# Tuning an antibody Fv against UPF0125 protein EA419_11040

The target is UPF0125 protein EA419_11040 from Gammaproteobacteria.

Target sequence: MNEKALQVEVAAGLPDRQLVIPLILPSGATVQDALAAANLPGRMPGLEINPACIGVFGRLSALDRPLADGDRVEVYRPLKADPKEVRRQLAELERSSKKG

Starting Fv: VH: DVQLQESGPSLVKPSQTLSLTCSVTGDSVTNFAWSWIRKFPGNRLEYMGYVLSSGKTHYNPSLKSRISITRDTSKNQYYLDLNSVTTEDTATYYCANIQFEYWGQGTLVTVSA VL: DIVLTQSPATLSVTPGNSVSLSCRASQSVGRNVHWYQQKSHESPRLLIKYASTRESGIPSRFRGRGRGTRFRLSINSVETEDFGMYFCQQVNDFPLTFGGGTKLEIK

All structures and binding changes here are computed predictions, and none is confirmed by measurement.

## 1. Heavy Ser53, Ser54, His58 and Glu101

With each chain numbered sequentially, the swaps are heavy p.Ser53Asp, p.Ser54Asp, p.His58Lys and p.Glu101Gly. In the starting Fv, our first reference, Ser53 hydrogen-bonds to target Asp33 and Ser54 grazes it. His58 has no steady contact, and Glu101 forms a salt bridge with target Arg43.

If these swaps are applied, predicted binding goes down sharply, with no reliable pose. Placing two carboxylates beside target Asp33 while removing a salt bridge is a plausible cause.

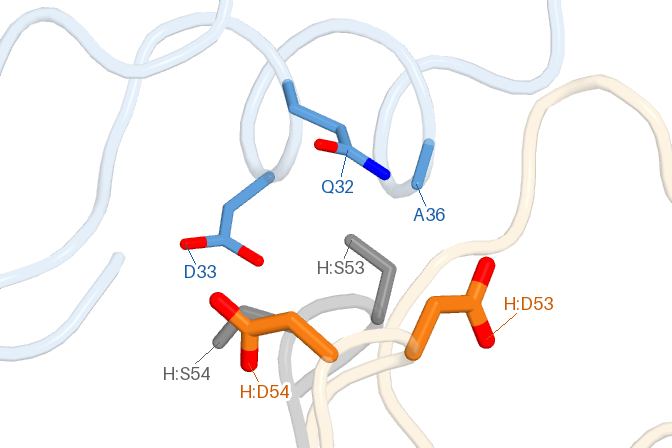
Heavy p.Ser53Asp and p.Ser54Asp are overlaid on the reference pose, old side chains gray and new ones orange, with target Gln32, Asp33 and Ala36 in blue. These views use one predicted model apiece and draw its polar contacts as dashes; the description keeps to bonds found in a majority of the models.

## 2. Heavy Leu52, Ser53 and Glu101; light Phe94

This mutant combines heavy p.Leu52Val, p.Ser53Thr and p.Glu101Asp with light p.Phe94Glu. Leu52 rests on target Pro26, Ala29 and Asp33, while Ser53 and Glu101 hold target Asp33 and Arg43. Phe94 covers target Ala5, Leu25 and Pro26 and pairs backbones with target Glu3.

Introducing them is predicted to lower binding greatly. No dependable pose emerges, but a charge probably suits Phe94's nonpolar patch poorly.

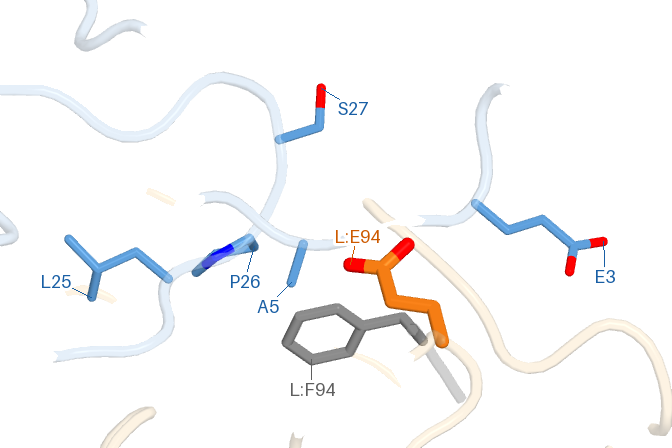
Light p.Phe94Glu is shown with target Ala5, Leu25 and Pro26.

## 3. Heavy Gln99; light Phe94

Heavy p.Gln99Ile accompanies light p.Phe94Lys on that nonpolar patch. Gln99 lies against target Leu23 and hydrogen-bonds to the backbone of target Ile24.

Where both are made, modelled affinity drops steeply and the pose is uncertain. Isoleucine's side chain cannot hydrogen-bond and lysine is costly to bury, so either could be responsible.

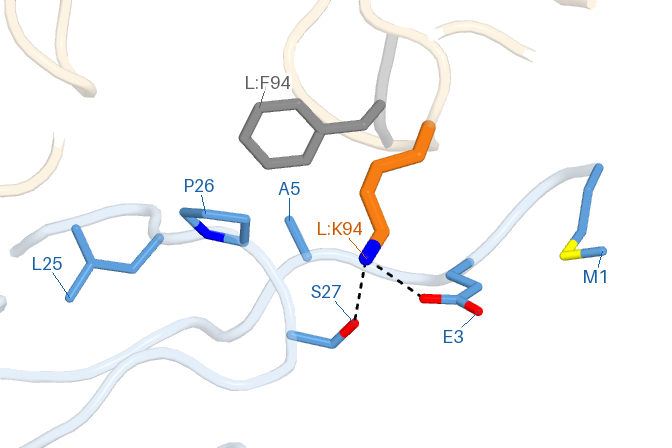
Light p.Phe94Lys is shown with target Glu3, Ala5, Leu25 and Pro26.

## 4. Heavy Phe32; light Asn32, Tyr50 and Phe94

Here heavy p.Phe32Tyr joins light p.Asn32Glu, p.Tyr50Lys and p.Phe94Trp. Phe32 touches target Asn39, Asn32 brushes target Gln7, Tyr50 covers target Pro22 and Ile24, and Phe94 occupies its patch.

The set makes predicted binding much weaker. Without a trustworthy pose, losing the tyrosine ring and crowding by tryptophan are only suspects.

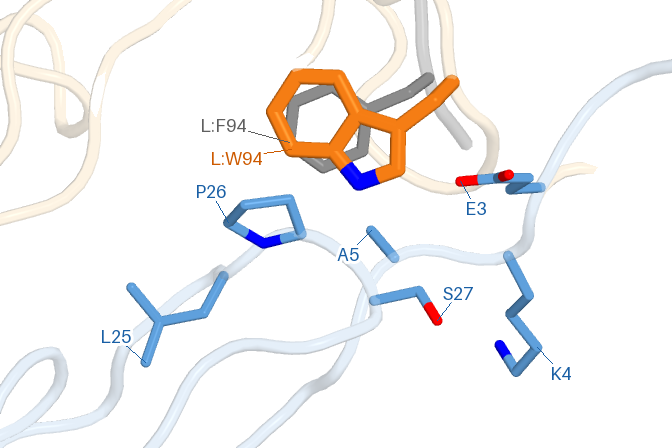
Light p.Phe94Trp appears beside target Ala5, Leu25 and Pro26.

## 5. Heavy Gln99; light Tyr50, Asp93 and Phe94

The swaps are heavy p.Gln99Trp and light p.Tyr50Phe, p.Asp93Tyr and p.Phe94His. Asp93 touches target Asn2 and Glu3, while the other three line the target from Pro22 to Pro26.

If they are applied, binding is expected to go down. The pose is unresolved, though bulk at heavy 99 or polarity at light 94 could contribute.

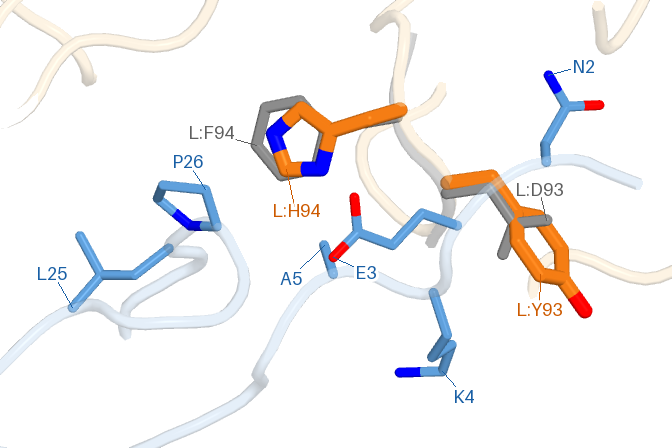
Light p.Phe94His and p.Asp93Tyr appear with target Asn2 through Ala5, Leu25 and Pro26.

## 6. Light Val91

Light p.Val91Ile enlarges a residue that contacts target Ile24 and bonds through its backbone to target Gln7.

Introducing it leaves predicted binding about the same. Both contacts persist, suggesting that one extra carbon fits but adds little. The reference keeps valine.

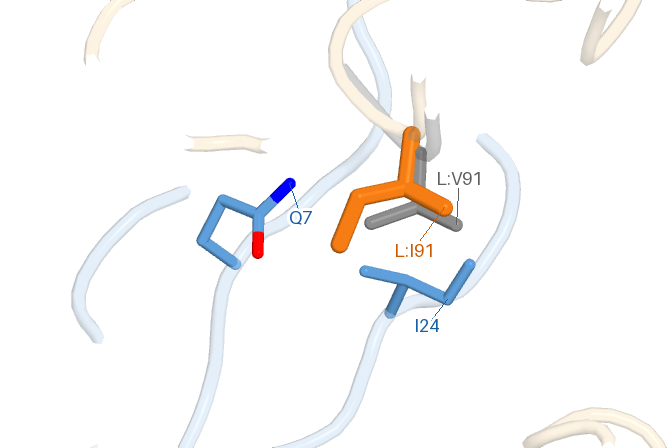
Light p.Val91Ile is shown with target Gln7 and Ile24.

## 7. Heavy Ser54; light Phe94

Heavy p.Ser54Lys replaces a glancing contact with target Asp33, and light p.Phe94Asn replaces the ring over target Ala5, Leu25 and Pro26.

Where these are made, computed affinity falls a long way, leaving no credible pose. Any attraction between lysine and Asp33 may be too little to offset the missing ring.

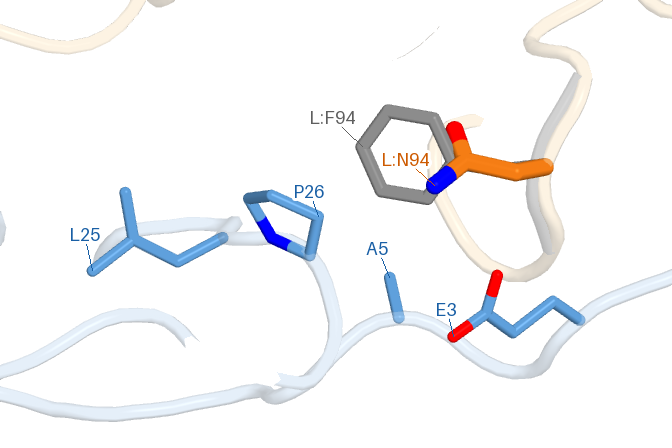
Light p.Phe94Asn is overlaid on the reference pose near target Ala5, Leu25 and Pro26.

## 8. Light Asp93

Light p.Asp93Tyr now comes alone. The aspartate sits against target Asn2 and Glu3.

The swap makes predicted binding stronger, and this mutant becomes the reference. Tyrosine keeps both contacts and adds target Lys4, probably offering more surface while removing a negative charge near Glu3. Its companions in mutant 5 apparently masked the benefit.

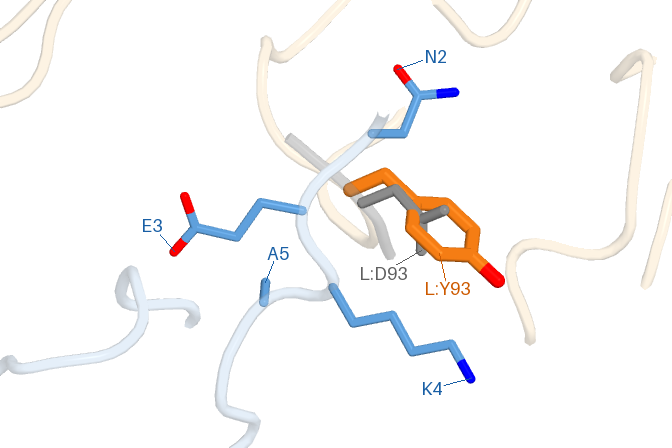
Light p.Asp93Tyr is shown with target Asn2, Glu3 and Lys4.

## 9. Light Val91 and Phe94

Light p.Val91Asp and p.Phe94Lys change the residues resting on target Ile24 and on target Ala5, Leu25 and Pro26, respectively.

If both are applied, predicted binding goes far down and no pose is convincing. Putting charges against two nonpolar surfaces is the likely cost.

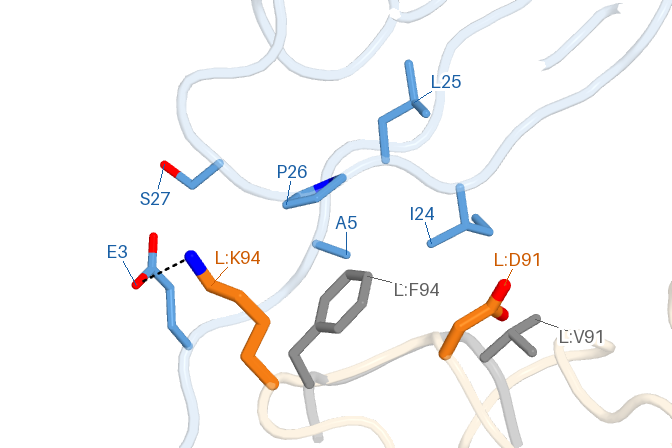
Light p.Val91Asp and p.Phe94Lys appear with target Ala5, Ile24, Leu25 and Pro26.

## 10. Heavy Asp27 and Lys56

The swaps are heavy p.Asp27Asn and p.Lys56Leu. Asp27 has no stable partner, and Lys56 hydrogen-bonds to the backbone of target Gly28.

Introducing them raises modelled binding, and both enter the reference. Asn27 grazes target Asn39, and Leu56 settles against Gly28. Heavy Ser53 regains a backbone bond to target Asp33, and light Ile2 meets target Asn2. Shedding charges that prefer water may help, but neither swap is isolated.

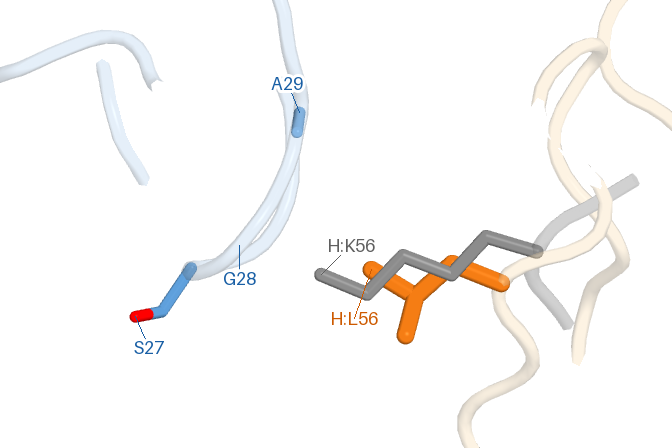
Heavy p.Lys56Leu is shown with target Ser27, Gly28 and Ala29.

## 11. Light Val91

Light p.Val91Phe puts a ring where valine touches target Ile24.

Where it is made, predicted affinity slips. Phenylalanine still reaches Ile24, but light Tyr50 no longer does, and light Asn32 loses a hydrogen bond to target Gln7. Since isoleucine is tolerated, the ring probably exceeds the available room.

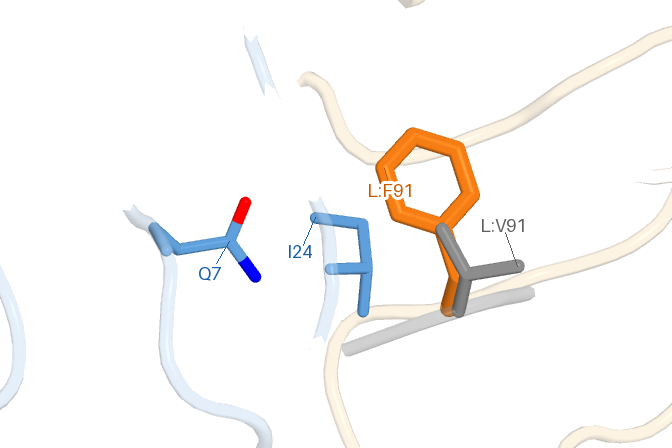
Light p.Val91Phe appears beside target Gln7 and Ile24.

## 12. Heavy Ser53, Gln99 and Glu101; light Phe94

Heavy p.Ser53Arg, p.Gln99Ala and p.Glu101Arg replace the polar partners of target Asp33, Ile24 and Arg43. Light p.Phe94Asn replaces the ring on the nonpolar patch.

Together they make computed binding far weaker, with no settled pose. Arginine facing target Arg43 and the loss of packing are both reasonable explanations.

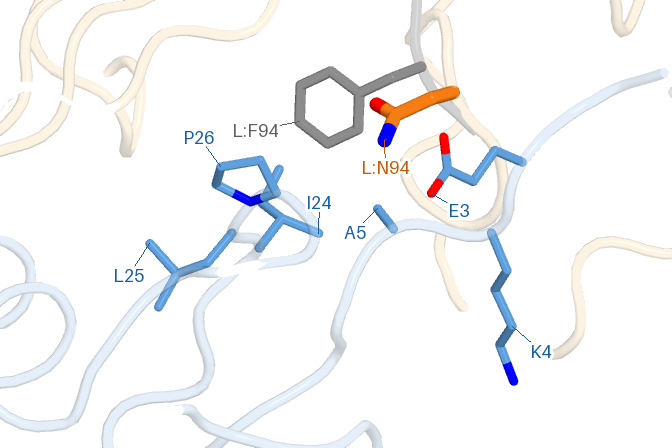
Light p.Phe94Asn is shown with target Ala5, Leu25 and Pro26.

## 13. Heavy Phe32, Ala33 and Ile98; light Asn92

This mutant carries heavy p.Phe32Asn, p.Ala33Gly and p.Ile98Thr with light p.Asn92Asp. Phe32 contacts target Asn39, Ala33 has no steady partner, and Ile98 skims target Pro26. Asn92 touches and hydrogen-bonds to target Lys4 and pairs backbones with target Ala5.

If these are applied, predicted binding goes up, so all four join the reference. Asp92 forms a salt bridge with Lys4 while keeping the packing and backbone pairing. The new heavy residues only brush target Ala36 or Ala37. Heavy Ser53 trades its side-chain bond to target Asp33 for bonds to target Gln32, and heavy His58 reaches Pro26. Light Ile2 loses its contact with target Asn2, and light Asn32 its bond to target Gln7. The salt bridge is an appealing explanation, but the heavy-chain adjustments could matter as much.

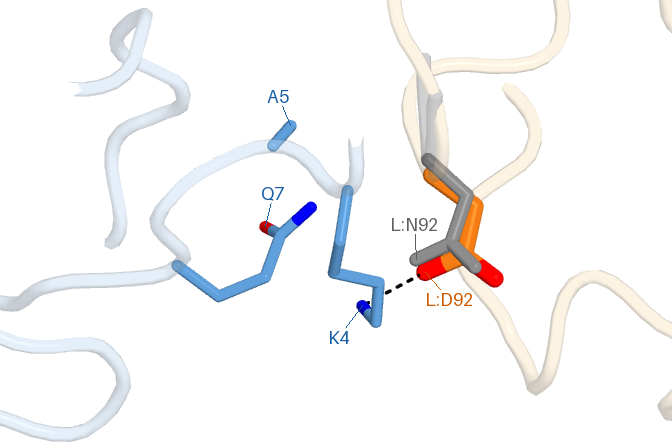
Light p.Asn92Asp is shown with target Lys4, Ala5 and Gln7.

## 14. Heavy Thr98

Heavy p.Thr98His enlarges a residue that just reaches target Ala37.

Introducing it lowers predicted binding. Histidine presses against target Leu25 and Ala37 and bonds to the backbone of target Ile24, while heavy Gln99 loses its own bond there. The new contacts seem to displace a more useful one.

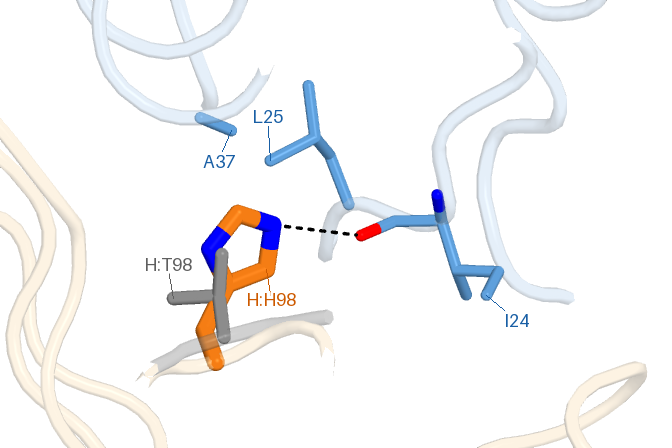
Heavy p.Thr98His appears with target Ile24, Leu25 and Ala37.

## 15. Heavy Ser54

Heavy p.Ser54Asn changes a serine that now hydrogen-bonds to target Asp33 through both backbone and side chain.

Where it is made, modelled affinity plunges. Asparagine keeps only a side-chain bond, while heavy Ser53 loses its bonds to target Gln32 and heavy Tyr102 its bond to target Asn39. Serine's compact hydroxyl probably lets this loop seat closely.

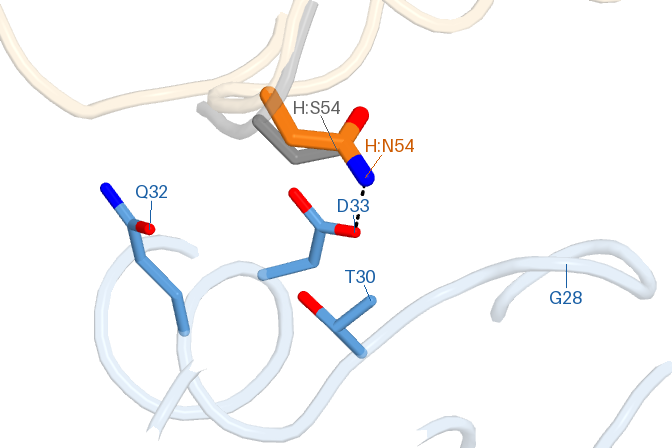
Heavy p.Ser54Asn is shown with target Thr30, Gln32 and Asp33.

## 16. Heavy Ser54, Leu56 and Tyr102; light Phe94

Heavy p.Ser54Ala, p.Leu56Asp and p.Tyr102Phe alter the partners of target Asp33, Gly28 and Asn39. Light p.Phe94Tyr adds a hydroxyl at the nonpolar patch.

The combination makes predicted binding much weaker. Tyr94 keeps phenylalanine's contacts, but Ala54 retains only the backbone bond, and Asp56 and Phe102 scarcely reach their partners. Heavy Ser53 loses its backbone bond to target Gln32, and heavy His58 leaves target Pro26. This points toward the heavy swaps without singling one out.

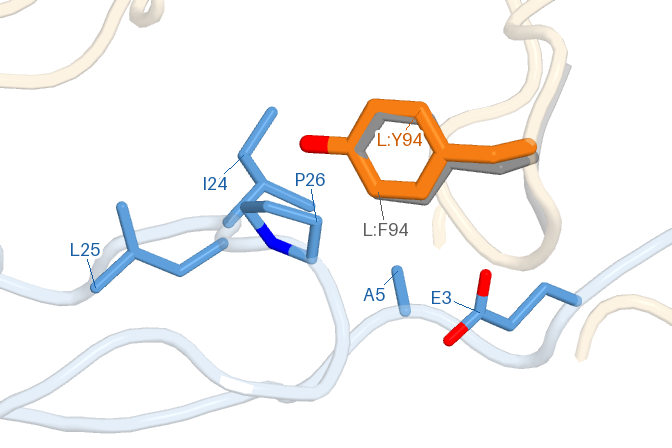
Light p.Phe94Tyr appears beside target Ala5, Leu25 and Pro26.

## 17. Heavy Asn32, Ser53 and Tyr102; light Tyr93

The swaps are heavy p.Asn32Ile, p.Ser53Arg and p.Tyr102Phe with light p.Tyr93Ile. Asn32 grazes target Ala36, Ser53 bonds to target Gln32 and Asp33, Tyr102 bonds to target Asn39, and Tyr93 spans target Asn2 to Lys4.

If they are applied, predicted binding stays roughly flat, and the reference stands. Ile32 contacts Ala36 and Asn39, while Arg53 lies along Gln32 and Ala36 and keeps the backbone bond to Asp33. Phe102 loses the hydrogen bond, Ile93 touches only Asn2, and heavy Gln99 leaves target Ala37. Gains and losses may cancel.

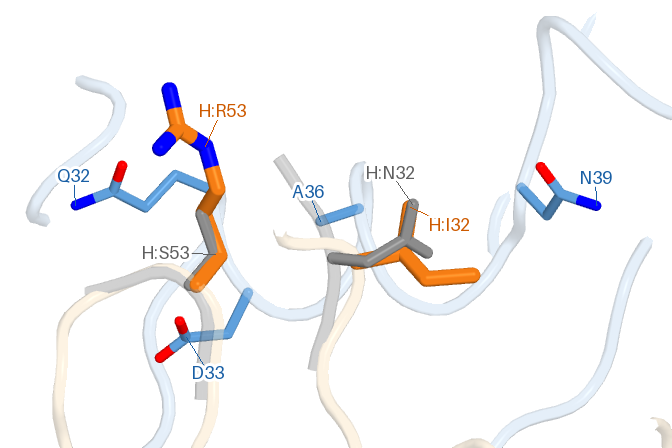
Heavy p.Ser53Arg and p.Asn32Ile are shown with target Gln32, Asp33, Ala36 and Asn39.

## What the predictions favor

Mutant 13 is the best design, with far stronger predicted binding than the start and a confidently modelled interface. It carries heavy p.Asp27Asn, p.Phe32Asn, p.Ala33Gly, p.Lys56Leu and p.Ile98Thr, plus light p.Asn92Asp and p.Asp93Tyr.

Final Fv: VH: DVQLQESGPSLVKPSQTLSLTCSVTGNSVTNNGWSWIRKFPGNRLEYMGYVLSSGLTHYNPSLKSRISITRDTSKNQYYLDLNSVTTEDTATYYCANTQFEYWGQGTLVTVSA VL: DIVLTQSPATLSVTPGNSVSLSCRASQSVGRNVHWYQQKSHESPRLLIKYASTRESGIPSRFRGRGRGTRFRLSINSVETEDFGMYFCQQVDYFPLTFGGGTKLEIK

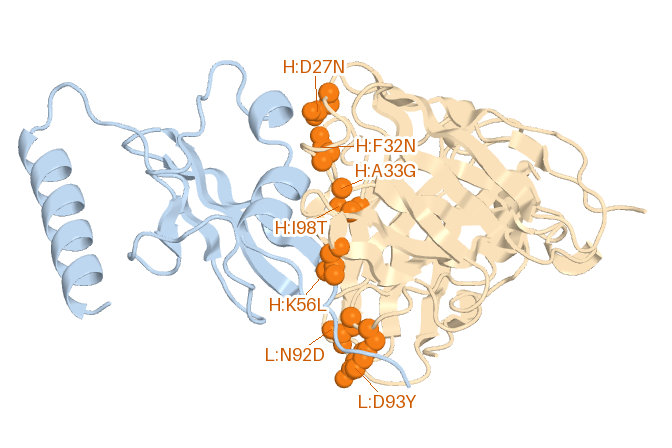
The whole complex shows the target in pale blue and the binder in pale orange, with side chains changed from the start as orange spheres.

On the light chain, the predictions favor valine or isoleucine at 91 against target Ile24, tyrosine at 93 along target Asn2 to Lys4, and possibly aspartate at 92 facing Lys4. Light Tyr50 and Phe94 supply aromatic cover for nonpolar target surface. Every mutant replacing Phe94 fares worse, although none changes it alone.

On the heavy chain, they most clearly favor serine at 54 beside target Asp33, whereas position 53 can accept arginine in at least one combination. Grouped swaps give softer support to leucine at 56 on target Gly28, glutamine at 99 bonding to target Ile24, and glutamate at 101 opposite target Arg43.

They argue against charges on the nonpolar patches, like charges facing target Asp33 or Arg43, and rings at light 91 or heavy 98, which appear to cost their neighbors useful contacts.